Mutations in a nanobody designed against L antigen family member 3

The nanobody covered a surface of L antigen family member 3 where a strand runs beside a helix. Hydrophobic side chains from both elements formed a greasy patch, bordered by arginines and other polar residues on the helix.

Target sequence: MEVQRALEFTLSVPFPSPLNARIAHGALSPDPEPRKAEVSKELTVVENLLHVRWRAAEARLLRVSINSFLDHLGLVVETMEQFGPPVPR

Starting nanobody sequence: QVQLVESGGGLVQSGDSLRLSCTASGRGIDILIMGWYRQAPGKRRELVADILINGLPDYADSVKGRFTISRDNTKDTVYLQMNSLKPEDTAVYYCNAFDLSRLRRYWGKGTQVTVSS

All structures and outcomes were computed, and none was checked by experiment. Residues are numbered sequentially along each chain, not by an antibody scheme. A script made each candidate by mutating the incumbent, the best design up to that point.

At the start, the binder's CDR1 set L32 against target F9, L11 and L70. In CDR2, L52 lay against target F9, R63 and I66, while D50 and D58 met the helix arginines. CDR3 reached target L11, N67, L70 and V77.

(1) L32I+P57A was predicted to stabilize the complex and became the incumbent. In CDR1, I32 kept the leucine's contacts with target L11 and L70 but gave up F9. In CDR2, P57 had grazed target A59 and R63, whereas alanine grazed only A59. Contacts around target R63 were rearranged: it gained a salt bridge with binder D58 and a contact with L47, while losing its contact with L52 and its backbone hydrogen bonds with D50 and L56. The new pairing may have helped, but neither mutation could be credited alone.

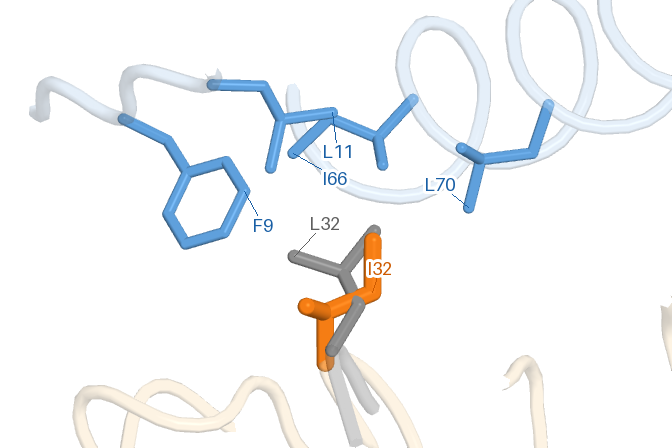
L32I is shown near target F9, L11, I66 and L70, with the old side chain gray, the new one orange and target residues blue. Here and below, any dashes link polar atoms that lie close in one sampled model; the text goes by what most predictions agree on, which may be fewer bonds.

(2) For D58Y+Y59D, the prediction was a large destabilization. In the incumbent's CDR2, D58 formed salt bridges with target R60 and R63, and Y59 made a backbone hydrogen bond to R60. The candidate sat differently on the target, with Y58 against target H72 and D59 making no lasting contact. The salt bridge from binder D61 to target R60 also disappeared. Removing the acid beside the arginines was a plausible cause, and a new acid next door did not compensate.

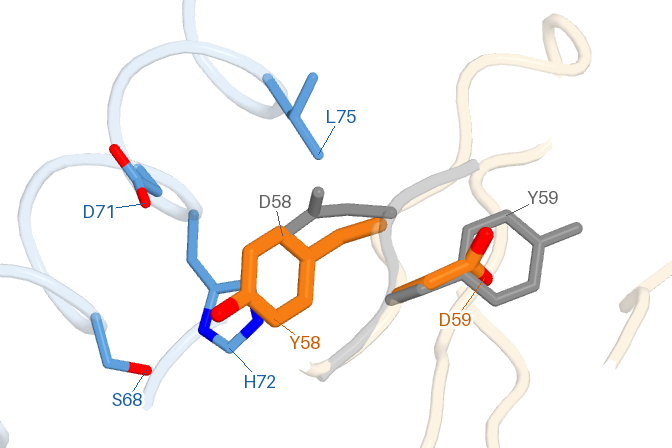
D58Y+Y59D is shown near target S68, D71, H72 and L75, with the old binder laid onto the new pose.

(3) D50Y was predicted to destabilize the complex severely. The CDR2 aspartate had formed a salt bridge with target R63 and a hydrogen bond with target N67. With tyrosine, the binder could not be placed reliably. A bulky, neutral ring probably suited this polar site poorly.

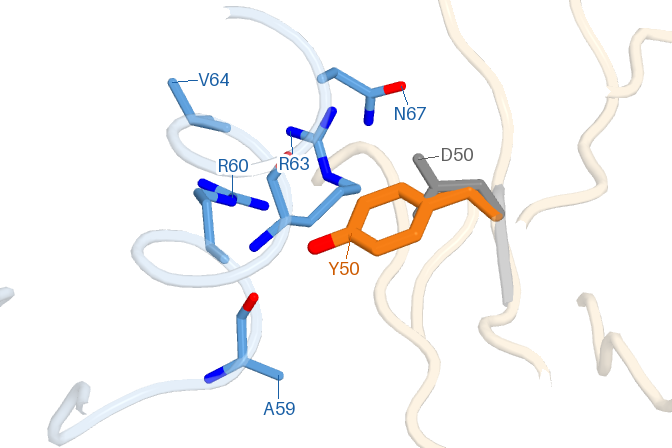
D50Y is laid onto the earlier design's pose, near target R60, R63, V64 and N67.

(4) A large predicted destabilization followed D50E+L56T, and no dependable arrangement of the chains emerged. Glutamate kept the charge that binder D50 offered target R63, but on a longer side chain. Threonine was smaller and more polar than binder L56, which had rested against target L7, A59 and L62. Either the extra length or the reduced hydrophobic surface could have been responsible.

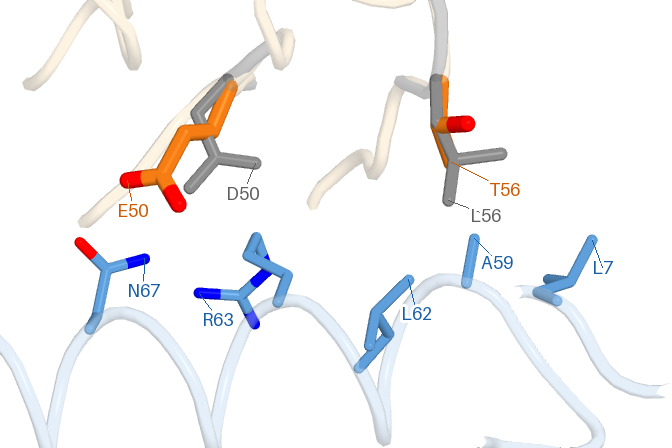
D50E+L56T is laid onto the earlier design's pose, near target L7, A59, L62, R63 and N67.

(5) L56R+R105Y was expected to destabilize the complex greatly, and its placement was uncertain. The CDR2 mutation put a charge where leucine had met target L7, A59 and L62. The CDR3 mutation removed an arginine that hydrogen-bonded to target N67 and formed a salt bridge with target D71. Both looked like chemical mismatches, but their effects could not be separated.

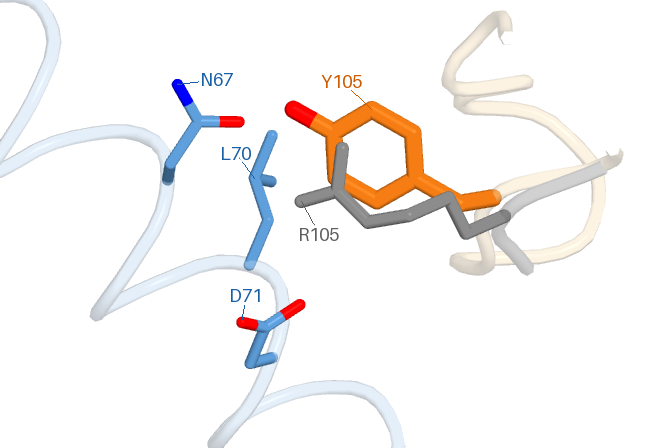
R105Y is laid onto the earlier design's pose, near target N67, L70 and D71.

(6) With L52Y+D58L, the modelled complex was much less stable. Binder L52 had fitted against target F9 and I66, where tyrosine may have been too large. Leucine at binder position 58 could not reproduce the salt bridges to target R60 and R63. These explanations remained inferences, since the candidate yielded no trustworthy structure.

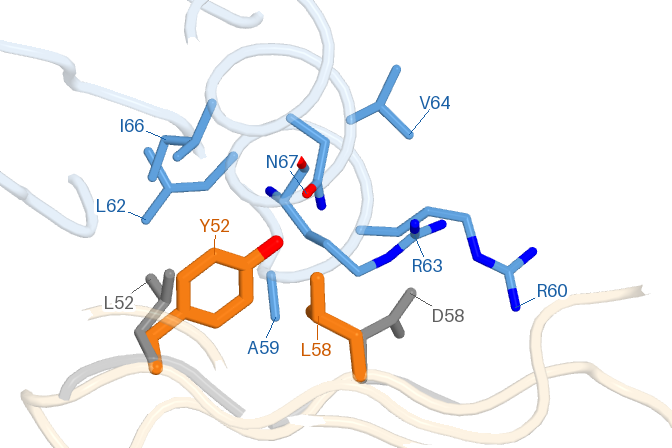
L52Y+D58L is laid onto the earlier design's pose, near target R60, L62, R63 and I66.

(7) L56I+S101A stabilized the predicted complex, and both mutations were carried forward. Binder I56 touched target L7, A59 and L62, as leucine had, preserving a hydrophobic match. Neither serine nor alanine at CDR3 position 101 made a persistent contact. Binder D50 lost its hydrogen bond to target N67, and binder L103 lost its contact with target V13. The contacts did not explain the gain.

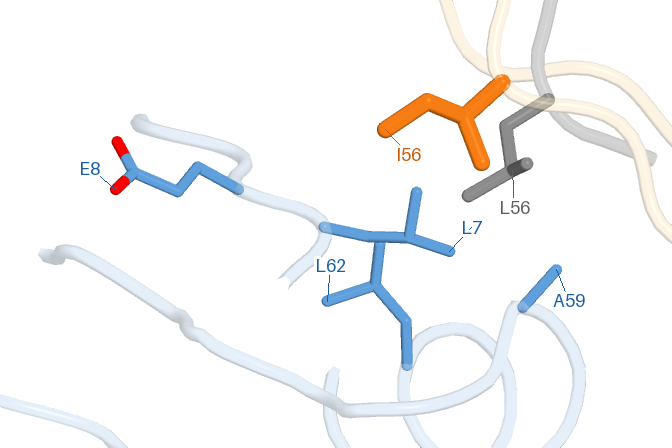
L56I is shown near target L7, E8, A59 and L62.

(8) L52E was predicted to destabilize the complex sharply. The binder's leucine had contacted target F9, L62 and I66, whereas glutamate kept F9 and otherwise reached only R63. Binder N54 lost its hold on target E8 and F9, and binder L47 separated from target R63. New hydrogen bonds from binder D50 and I56 to the helix did not make up for this. The likely cost lay in putting a charge into a hydrophobic site.

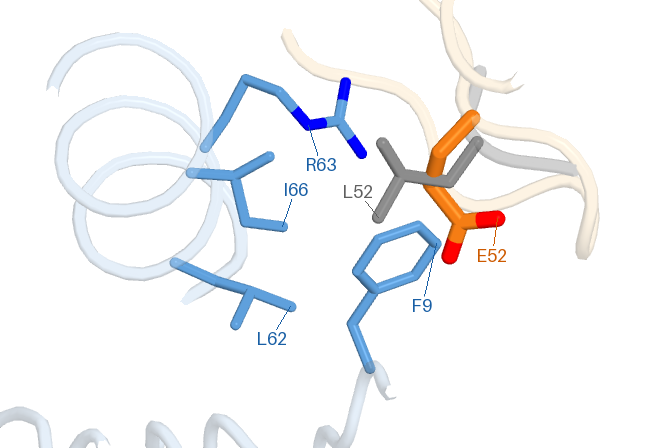
L52E is shown near target F9, L62, R63 and I66.

(9) Y59K+F98Y left predicted stability essentially unchanged, so the incumbent was retained. Binder K59 preserved the backbone hydrogen bond to target R60, consistent with an interaction that did not need the tyrosine ring. In CDR3, Y98 lay against target L70 just as phenylalanine had, and the added hydroxyl brought no evident advantage.

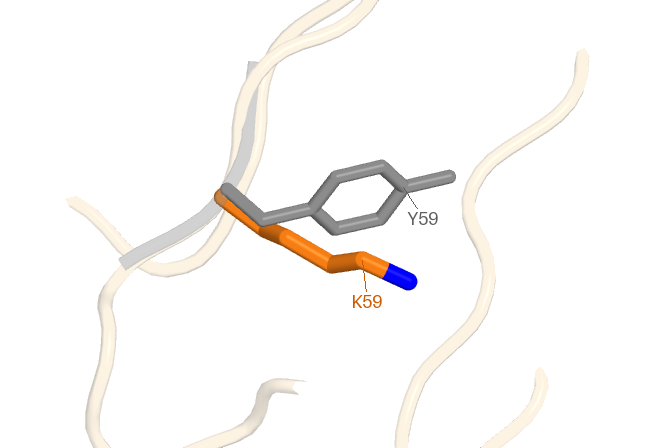
Y59K is shown, with no target residue close enough to be drawn.

(10) Heavy destabilization was computed for L52E+F98M, which had no reliable docked arrangement. Glutamate again replaced the binder leucine facing target F9, L62 and I66, while methionine replaced the ring against target L70. Because L52E had been so damaging alone, this candidate revealed little about F98M.

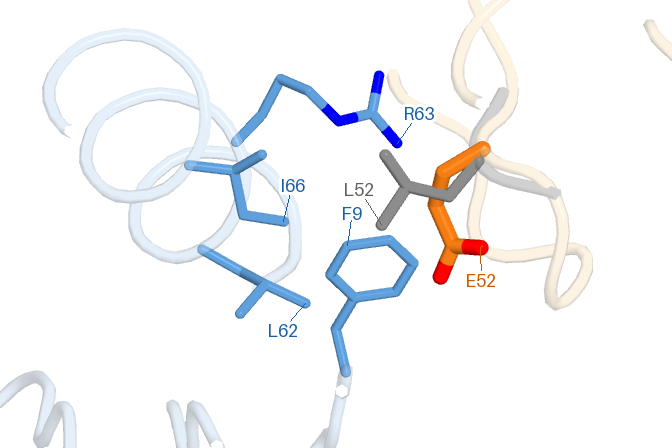
L52E is shown near target F9, L62, R63 and I66.

(11) I32Y greatly destabilized the complex in the prediction. The CDR1 isoleucine had nestled against target L11 and L70, and with tyrosine the binder's position became uncertain. Since leucine and isoleucine had both been accommodated, the site appeared to suit a medium aliphatic side chain better than a large ring with a hydroxyl.

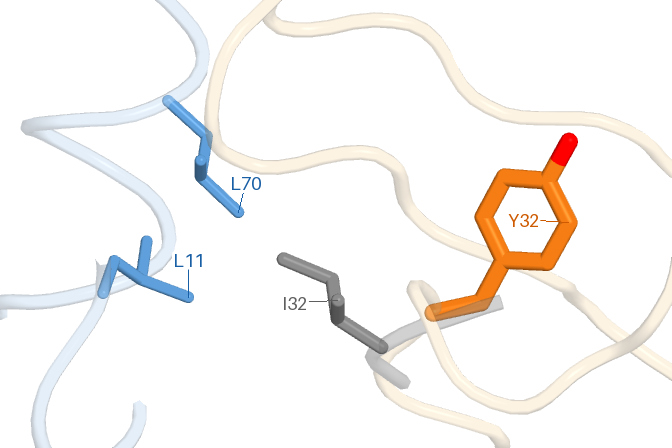
I32Y is laid onto the earlier design's pose, near target L11 and L70.

(12) N54P+L100I was predicted to leave the complex far less stable. In CDR3, I100 reached target L11 and V13, whereas leucine had only brushed L70. In CDR2, however, proline lost the hydrogen bond that N54 made to the backbone of target E8, along with its contact with F9. The binder moved, separating I53 from target F9, I56 from target L7 and D58 from target A59. Disruption of CDR2 by proline seemed the likelier cause, though it was not tested alone.

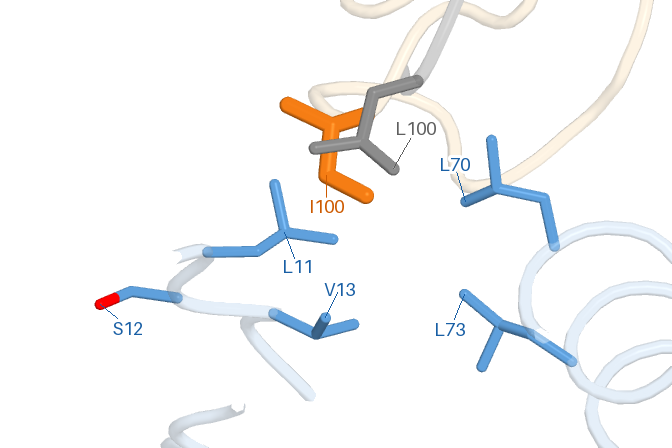
L100I is shown near target L11, S12, V13, L70 and L73.

(13) The prediction for D58N+F98L was strong destabilization, with no credible placement of the binder. Asparagine resembled binder D58 in shape but lacked the charge for its salt bridge to target R63. Leucine removed the aromatic face that binder F98 presented to target L70. Either loss may have mattered.

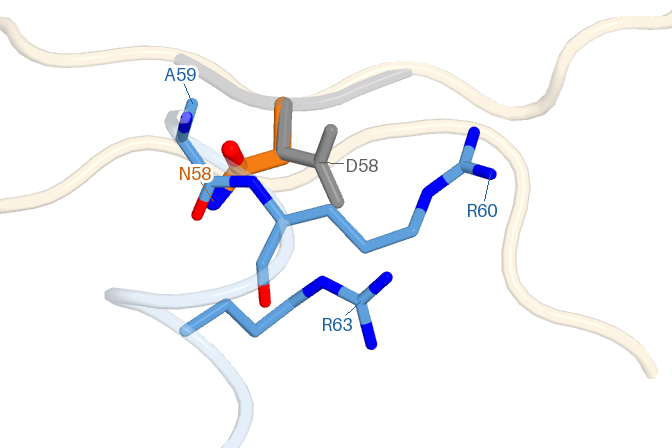
D58N is laid onto the earlier design's pose, near target A59, R60 and R63.

(14) N54D destabilized the modelled complex. The binder's aspartate still touched target F9 but lost the hydrogen bond to the backbone of target E8, and a restored bond between binder D50 and target N67 did not offset this. Asparagine can donate a side-chain hydrogen bond, which aspartate and proline cannot, so the amide probably secured CDR2 to the strand. Repulsion from the acidic target E8 may also have contributed.

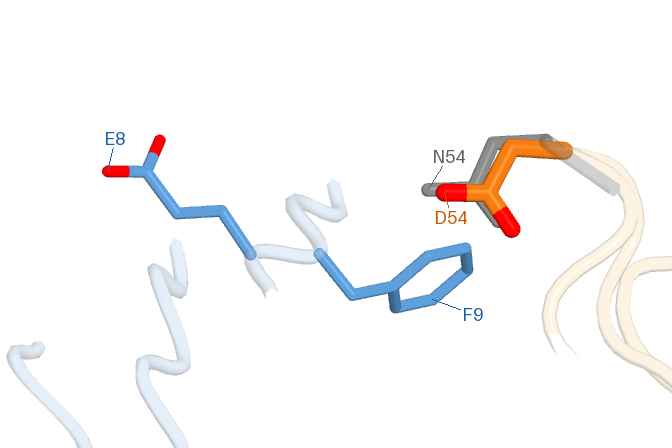
N54D is shown near target E8 and F9.

(15) L100F was predicted to stabilize the complex and replaced the incumbent. Where the CDR3 leucine had only skimmed target L70, phenylalanine lay against target L11, V13 and L70, spanning strand and helix. Fuller coverage of this hydrophobic patch apparently outweighed the loss of the salt bridge between binder D50 and target R63.

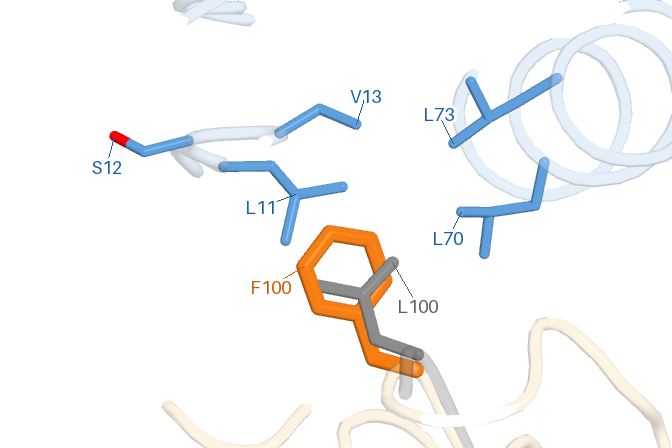
L100F is shown near target L11, S12, V13, L70 and L73.

(16) L52M made no appreciable difference to predicted stability and was not adopted. The binder's methionine kept the contacts with target F9, L62 and I66 and added R63. A flexible hydrophobic side chain thus seemed an adequate substitute for leucine.

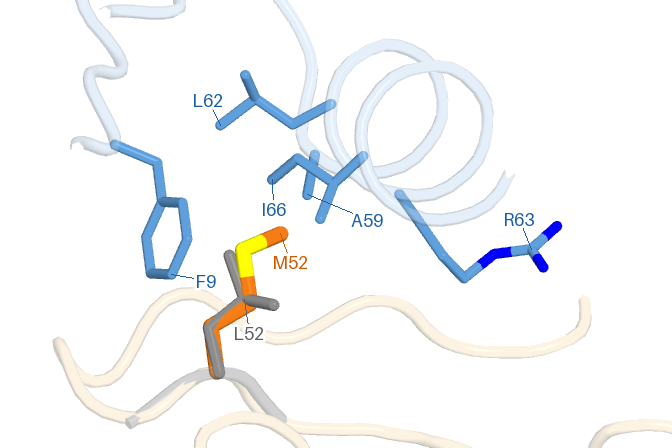
L52M is shown near target F9, A59, L62, R63 and I66.

The best design overall was candidate 15, carrying L32I+L56I+P57A+L100F+S101A. Its interface was modelled with confidence, and its complex was predicted to be far more stable than the starting one.

Final nanobody sequence: QVQLVESGGGLVQSGDSLRLSCTASGRGIDIIIMGWYRQAPGKRRELVADILINGIADYADSVKGRFTISRDNTKDTVYLQMNSLKPEDTAVYYCNAFDFARLRRYWGKGTQVTVSS

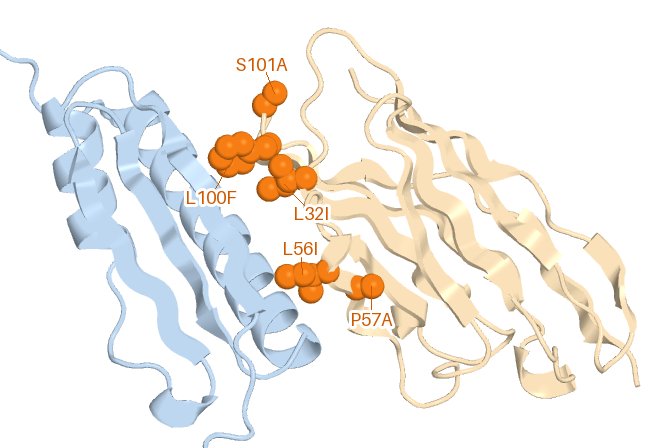
The whole final complex is shown with the target pale blue, the binder pale orange and the side chains that differ from the start as orange spheres.

Overall, the predictions favored hydrophobic side chains sized to each part of the patch. Binder I32 suited target L11 and L70, leucine or methionine at binder position 52 suited target F9, L62 and I66, and binder I56 suited target L7 and L62. Aromatic rings fitted in CDR3, with phenylalanine or tyrosine at position 98 against target L70, and F100 across target L11, V13 and L70.

At the polar border, the predictions favored keeping binder N54 for the backbone of target E8, the short D50 beside target R63, D58 for target R60 and R63, and R105 for target N67 and D71. Support for D58 and R105 was less direct, because they were changed only alongside other mutations. The clearest things to avoid were tyrosine at binder positions 32 and 50, and an acid at 52 or 54. Proline at 54, tyrosine at 52, and threonine or arginine at 56 were also suspect, although each was tried only in a pair.